Scientist: One glutamate on the target meets three consecutive residues of the binder. The target is a CdiI immunity protein domain-containing protein from Alphaproteobacteria, and the binder is a nanobody.

The target sequence is: MDDLAFALTRFLSGEGTSLATANSLEVLLDAAYPEDETVQDVVVDLASYRPGGGEFLFDTPEMQRRLSRLQTYLKTKS

The starting design is: QVQLQESGGGSVQAGGSLKLSCAASGRSLSDYAVGWFRQAPGQDREFVATITRYGRTLYADSVKGRFTISRDNAKNTGYLQMNSLKPEDTAVYYCAAGERAAPRFEEDVDYWGQGTQVTVSS

Predicted complex (target, then binder):
């Protein structure tokens, strides 16, 4: 299992939703799909993630929704 | 090690424009996201804008539609075009670079510039 798939699955399951895990996902996605606009939008979304949310920030449920859509998108690409 | 040097700051009347530059040395900016933060007197340093190494941008809501971040990797330079300036934009503006894809917070930044003063008079 590659690092990206592992981190994504953990975030969606709720087992790894820390800021550190989100930062790792951001870096992994950016490196893996540098020219994919759909993925890059999520990379930018991850930069605005905080587990507790906040003004103009995504909380964990919102980020999970966006990453779930991304996971589905990535499956259709392969 | 990356060194960042801002330029283009100064004084302007409300409604005016300025373009800030951030010249990098030591390493190529193409390996880094570039960002701008600002700090008004007595306040914490706040996020303004970031551009990923592949050109996606994120802006603070307070500057959306007025500011444009860009980069020119061939010149090893980042830019912040600031239009429709308001007195509330008065601050020291800091160039930022990081290995994170889109540094949004101070802790995301690996390298800071020295800052350039922007003053907007009413």
């Amino acid at each position: 299992m590659d690092d990206l798939a592992f981190a994504l699955t953990r975030f969606l399951s709720g087992e790894g939703t820390s800021l550190a895990t989100a930062n790792s996902l951001e870096v992994l996605l950016d490196a893996a799909y540098p020219e994919d606009e759909t993925v890059q939008d999520v990379v930018v979304d991850l930069a605005s993630y905080r587990p507790g949310g906040g003004e103009f920030l995504f909380d964990t449920p919102e980020m999970q929704r966006r990453l779930s859509r991304l996971q589905t998108y990535l499956k259709t690409k392969s | 090690q990356v060194q960042l040097q801002e330029s283009g700051g100064g004084s302007v009347q409300a409604g005016g424009s300025l373009k800030l530059s951030c010249a990098a040395s030591g390493r190529s900016l193409s390996d880094y996201a570039v960002g701008w933060f600002r700090q008004a007197p007595g306040q914490d340093r706040e996020f303004v804008a970031t551009i990923t190494r592949y050109g996606r941008t994120l802006y603070a809501d307070s500057v959306k539609g007025r500011f444009t971040i860009s980069r020119d990797n061939a010149k090893n330079t980042g830019y912040l075009q600031m239009n429709s300036l308001k007195p509330e934009d008065t601050a020291v503006y800091y160039c930022a670079a990081g290995e994170r894809a889109a540094p949004r917070f101070e802790e995301d930044v690996d390298y800071w510039g020295q800052g350039t003063q922007v003053t907007v008079s009413s």

Colleague: That is Glu26, on a mostly helical surface where acidic side chains lie beside a small hydrophobic patch. All structures and outcomes here are computed, not measured. Numbering runs sequentially along each chain, with no antibody scheme. Each mutation is made in the template, the best binder so far.

Scientist: In CDR3, Ala102 hydrogen-bonds through its backbone to the target's Glu26. Does A102K weaken the hold?

Colleague: Yes, the predicted hold is reduced, and no reliable pose emerges. Lysine is probably too long and charged for a spot beside the target's Val43, Val44 and Ala47.

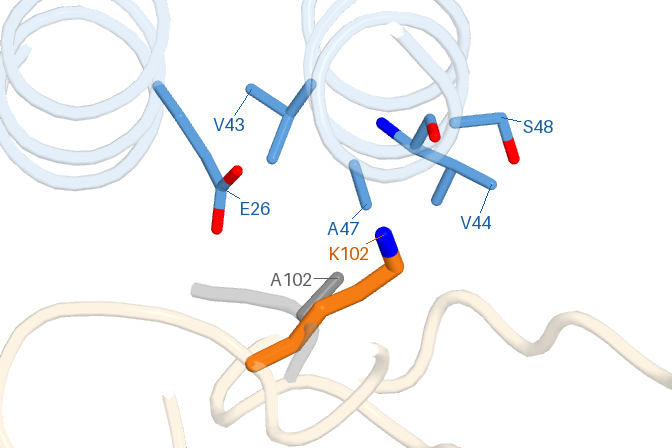
A102K laid onto the earlier pose near Glu26, Val43, Val44 and Ala47, with the old side chain gray, the new one orange and target residues blue. These views use one predicted model apiece and draw its polar contacts as dashes; the text follows the consensus of the predictions, so the two can differ.

Scientist: Ala101 also makes a backbone hydrogen bond to the target's Glu26, and rests against Glu26 and Asp30. With A101P, should we expect improvement?

Colleague: Yes, improvement is expected, and this becomes the template. Proline has no backbone NH and the hydrogen bond disappears, but its ring keeps both packing contacts and adds the target's Val27. A snug fit and a stiffer loop may outweigh the loss.

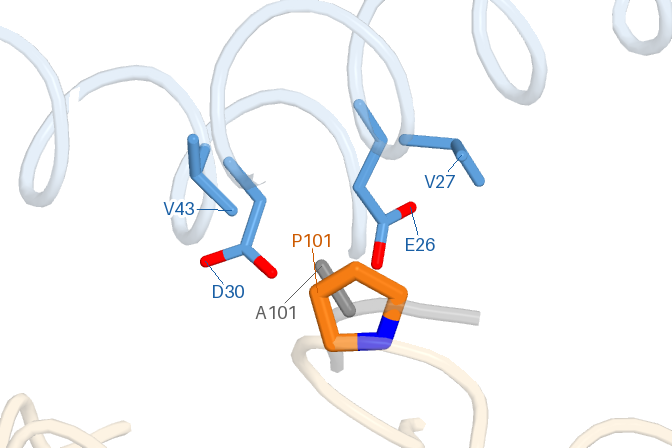
A101P beside target Glu26, Val27 and Asp30.

Scientist: Compare P101N, which replaces that ring against the target's Glu26, Val27 and Asp30, with the template. Which binds more tightly?

Colleague: The template, by a wide predicted margin. The variant has no dependable pose. Asparagine likely frees the loop and puts a polar group where compact hydrocarbon fits.

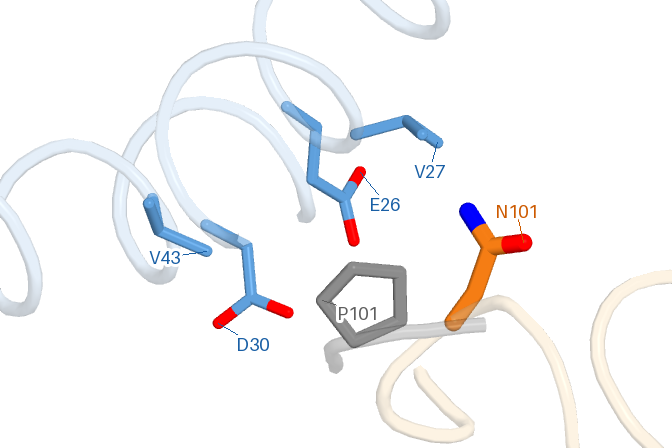
P101N overlaid on the earlier pose, near target Glu26, Val27 and Asp30.

Scientist: Arg104 in CDR3 lies against the target's Ala47. Should I expect R104I to boost binding?

Colleague: No, expect a steep decline, with the binder's placement uncertain. Branched isoleucine may be unable to lie along the surface as arginine's flexible chain does.

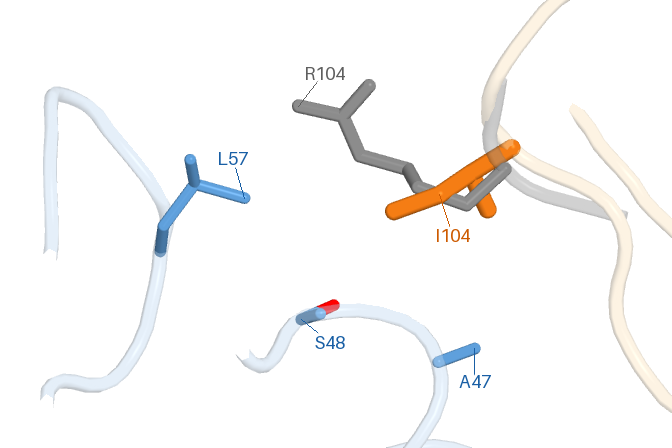
R104I near target Ala47, Ser48 and Leu57.

Scientist: P101L puts a larger hydrophobic residue where proline touches the target's Glu26, Val27 and Asp30. Which way does binding move?

Colleague: Sharply downward in the prediction, with no trustworthy pose. Alanine and proline fit where asparagine and leucine fare badly, suggesting that compactness matters more than hydrophobicity alone.

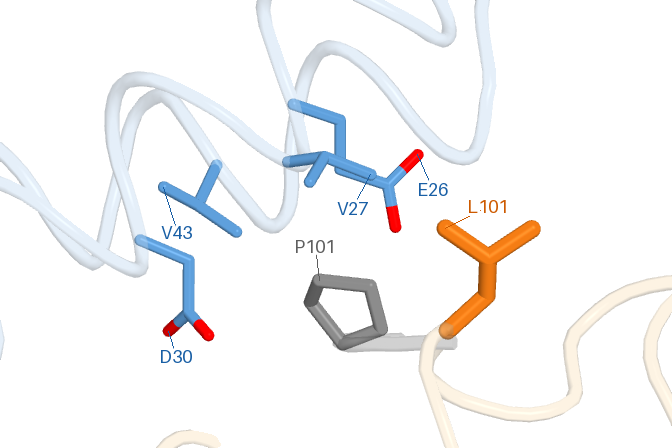
P101L superimposed on the earlier pose, beside target Glu26, Val27 and Asp30.

Scientist: Phe105 in CDR3 contacts the target's Arg50 and Leu57. Is F105Q favourable or unfavourable?

Colleague: Unfavourable, as modelled. Glutamine still meets Arg50 but loses Leu57, and the binder's Glu107 loses its salt bridge to Arg50. The ring may both cover the leucine and hold the arginine in position.

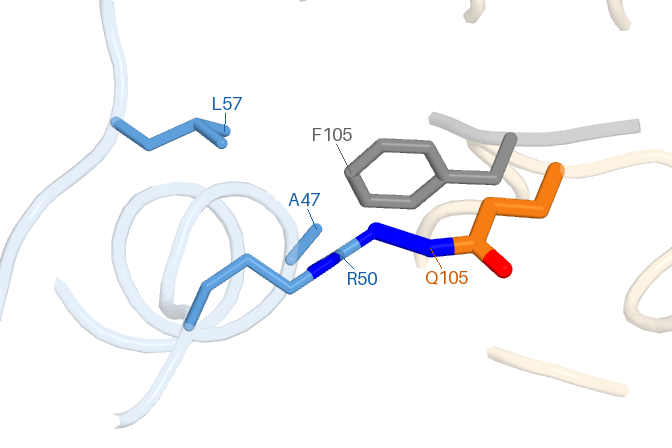
F105Q with target Ala47, Arg50 and Leu57.

Scientist: Thr52 in CDR2 only grazes the target's Gln40 and Val44. Does T52R loosen the grip?

Colleague: Yes, the predicted grip is far weaker, and the pose is unresolved. Light contact need not mean spare room, and arginine probably crowds the target's helix.

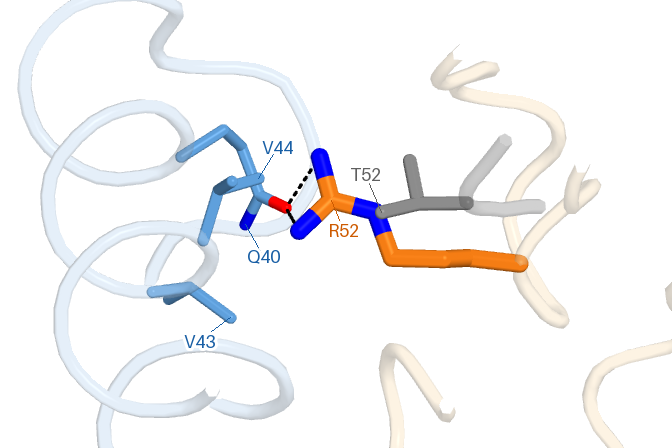
T52R near target Gln40, Val43 and Val44.

Scientist: Leu58, also in CDR2, sits on the target's Val44. If we introduce L58F, should the binder improve?

Colleague: No, expect a decline. Phenylalanine still touches Val44 but finds no additional partner. Its flat ring may fit the valine less well.

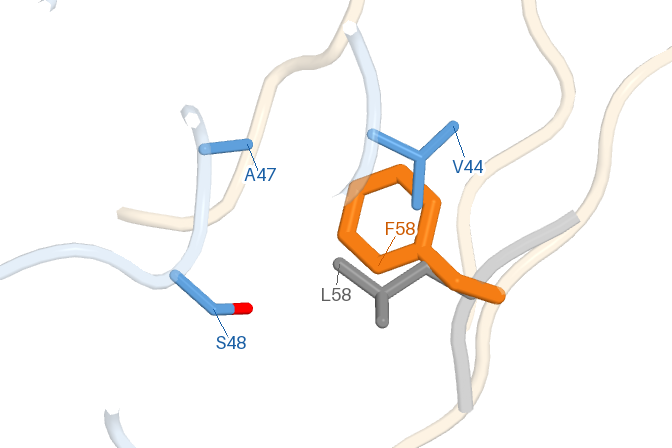
L58F beside target Val44, Ala47 and Ser48.

Scientist: Arg56 in CDR2 leans on the target's Gln40 and forms a salt bridge with Asp41. Which binds more tightly, R56L or the template?

Colleague: The template is predicted to. Leucine keeps Gln40 and gains Val44, but the salt bridge goes, as does the contact between the binder's Tyr54 and the target's Asp30. Extra hydrophobic contact apparently cannot repay those losses.

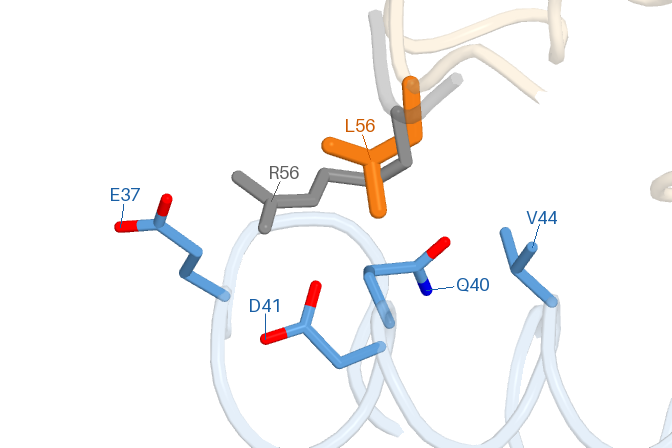
R56L with target Gln40, Asp41 and Val44.

Scientist: Should I expect a boost from L58V, which shortens the leucine resting on the target's Val44?

Colleague: No, a decline is likely. Valine keeps that contact, and the binder's Ala102 now reaches Val44 too. The contacts don't explain the drop, though valine may cover the patch less fully.

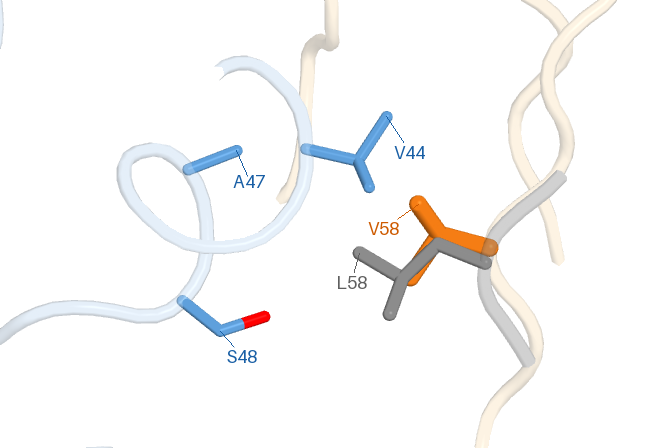
L58V near target Val44, Ala47 and Ser48.

Scientist: R104F sets an aromatic ring where arginine meets the target's Ala47. In which direction does binding change?

Colleague: Steeply downward, by prediction, and no convincing pose is found. As with isoleucine, hydrophobic bulk seems a poor substitute for a long chain with a charged tip.

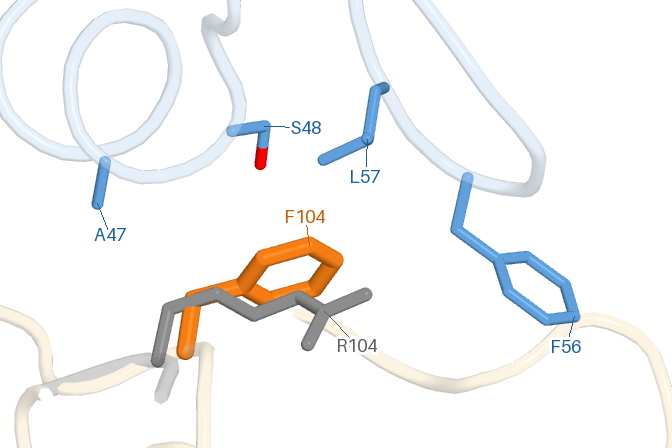
R104F with target Ala47, Phe56 and Leu57.

Scientist: How about L58A, trimming the side chain on the target's Val44 to a methyl: favourable or unfavourable?

Colleague: Strongly unfavourable in the prediction, with no settled pose. Alanine probably leaves a gap. Since phenylalanine and valine also fall short, leucine's size and shape both seem to count.

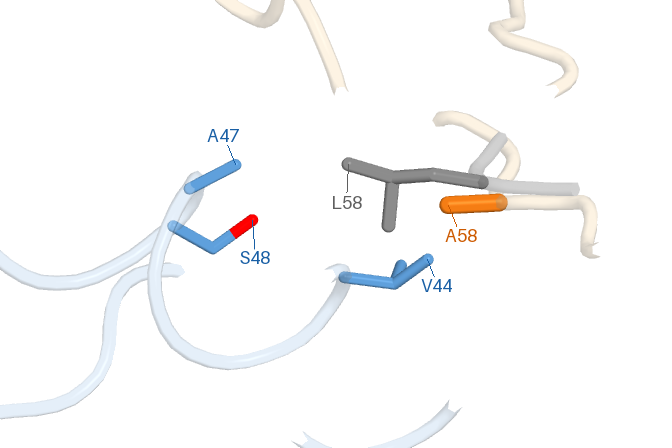
L58A beside target Val44, Ala47 and Ser48.

Scientist: Ala102 has its backbone bond to the target's Glu26. Does A102V reduce the hold?

Colleague: No, the predicted hold becomes firmer, and this is the new template. Valine keeps the hydrogen bond and nestles against the target's Glu26, Val43, Val44 and Ala47. It appears to fill a shallow hydrophobic hollow that alanine underfills and lysine does not suit.

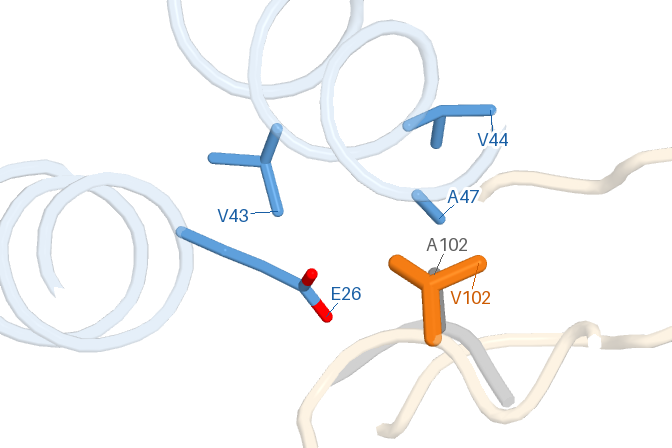
A102V among target Glu26, Val43, Val44 and Ala47.

Scientist: Tyr54 in CDR2 lies on the target's Asp30 and Pro34. Would Y54R bring an improvement?

Colleague: No, expect no meaningful change, so the template stays. Arginine touches Pro34 and hydrogen-bonds to its backbone, but leaves Asp30. That looks like an even trade.

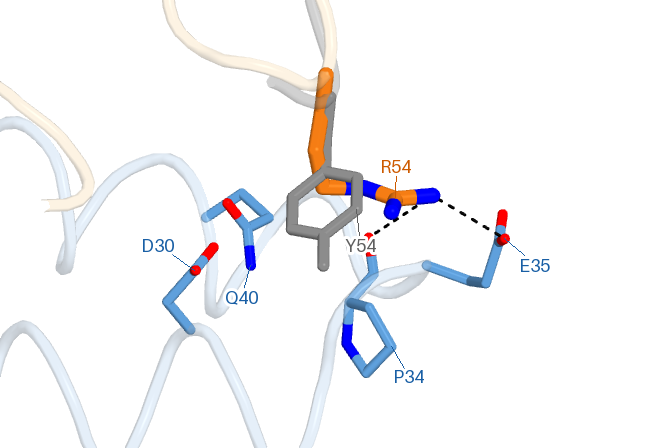
Y54R near target Asp30, Pro34, Glu35 and Gln40.

Scientist: Arg100 in CDR3 packs against and hydrogen-bonds to the target's Asn23, and makes a salt bridge with Glu26. Which binds better, R100T or the template?

Colleague: The prediction prefers the template. Threonine loses Asn23 and merely brushes Glu26, presumably lacking both the reach and the charge.

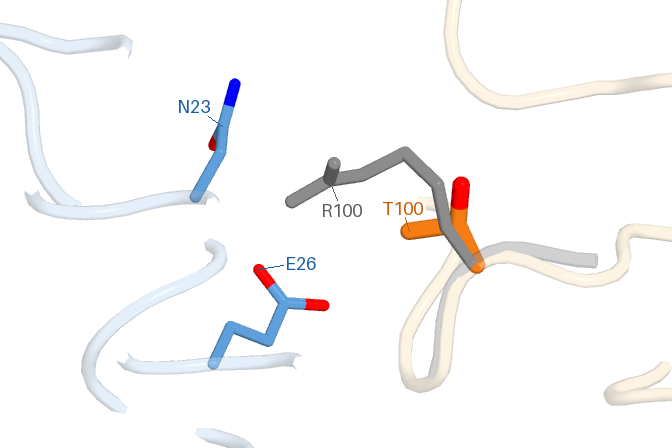
R100T with target Asn23 and Glu26.

Scientist: Pro103 in CDR3 makes no consistent contact with the target. Should I expect P103L to boost binding?

Colleague: Yes, a boost is predicted, and it joins the template. Leucine makes no consistent contact either, and the binder's Val102 stops packing against the target's Glu26, so contacts don't explain the gain. The loop may simply settle more easily without this proline.

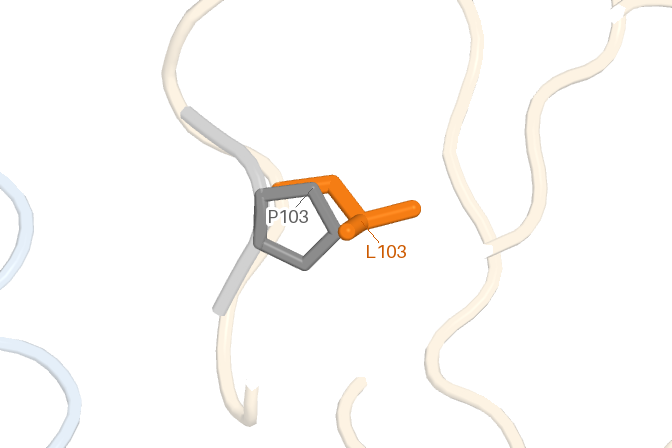
P103L, with no target residue close enough to draw.

Scientist: In this template, Tyr54 touches the target's Gln40 as well as Asp30 and Pro34. Which way does Y54R move binding now?

Colleague: Neither way appreciably, as computed, and tyrosine stays. Arginine forms a salt bridge with Asp30 and keeps Pro34 and Gln40, while the binder's Arg100 loses its hydrogen bond to the target's Asn23. Gain and loss may cancel.

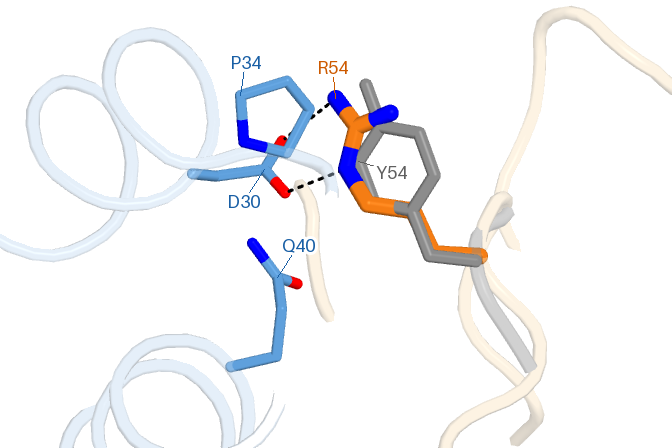
Y54R beside target Asp30, Pro34 and Gln40.

Scientist: R104G removes the side chain lying on the target's Ala47. Is that favourable or unfavourable?

Colleague: It is predicted to be highly unfavourable. Glycine has no lasting target contact and may slacken the loop. One contact with an alanine hardly explains why every replacement fares so badly, so arginine may also support CDR3's shape.

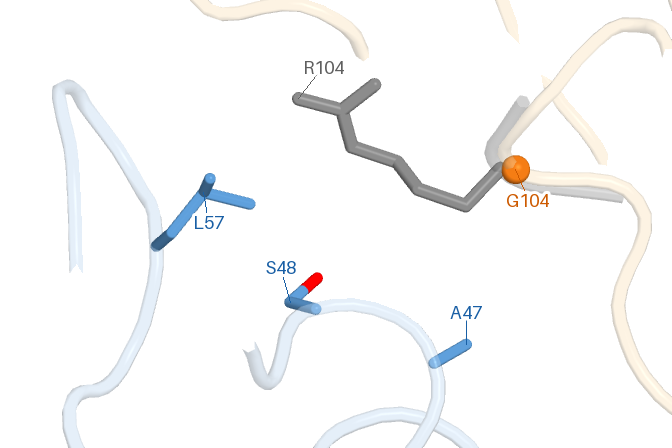
R104G near target Ala47, Ser48 and Leu57.

Scientist: Does R56D, replacing the arginine that meets the target's Gln40 and Asp41, weaken the hold?

Colleague: Yes, the modelled hold is greatly reduced. Aspartate puts a negative charge close to Asp41. Leucine removes the attraction, whereas aspartate likely adds repulsion, which fits the larger loss.

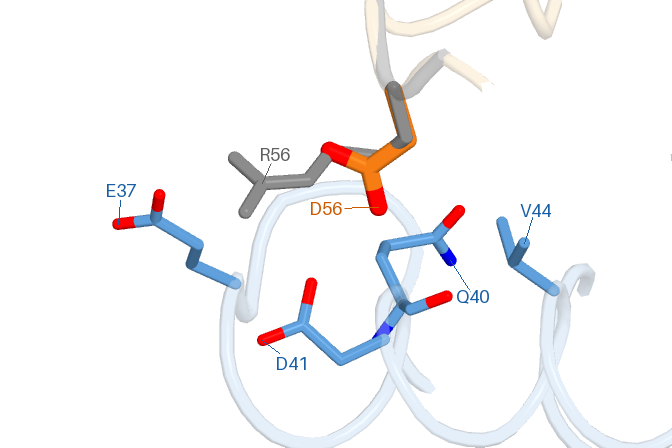
R56D with target Glu37, Gln40 and Asp41.

Scientist: Which design comes out best overall?

Colleague: The one carrying A101P/A102V/P103L. It is predicted to bind far better than the start, with a confidently modelled interface.

Its sequence is: QVQLQESGGGSVQAGGSLKLSCAASGRSLSDYAVGWFRQAPGQDREFVATITRYGRTLYADSVKGRFTISRDNAKNTGYLQMNSLKPEDTAVYYCAAGERPVLRFEEDVDYWGQGTQVTVSS

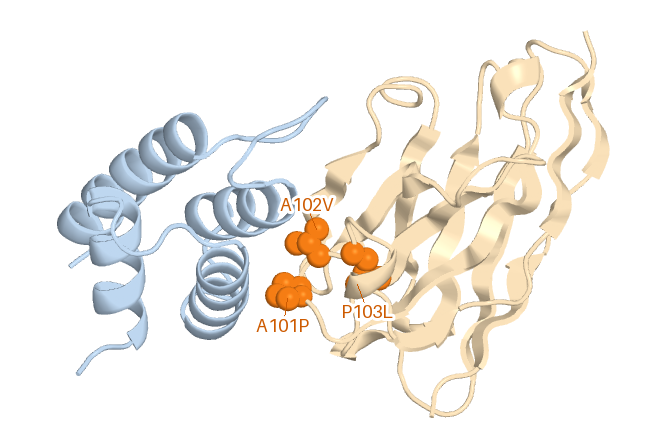
The final complex, with the target pale blue, the binder pale orange and the side chains that differ from the start as orange spheres.

Scientist: So what does this target want from a binder?

Colleague: The predictions favour a close-fitting hydrophobic centre. That means compact Pro101 against the target's Glu26, Val27 and Asp30, Val102 against its Val43, Val44 and Ala47 with a backbone bond to Glu26, and Leu58 on its Val44. Around that centre they favour complementary charges, with the binder's Arg100 and Arg56 pairing with the target's Glu26 and Asp41. They also favour keeping Arg104 on the target's Ala47, and aromatic Phe105 on its Arg50, where the binder's Glu107 makes a salt bridge.

Binder position 54 accepts tyrosine or arginine, and 103 does better with leucine than proline, for reasons that remain unclear. The predictions argue against long charged side chains at 52 and 102, bulkier ones at 101, resizing Leu58, replacing Arg104, and placing an acid opposite the target's Asp41.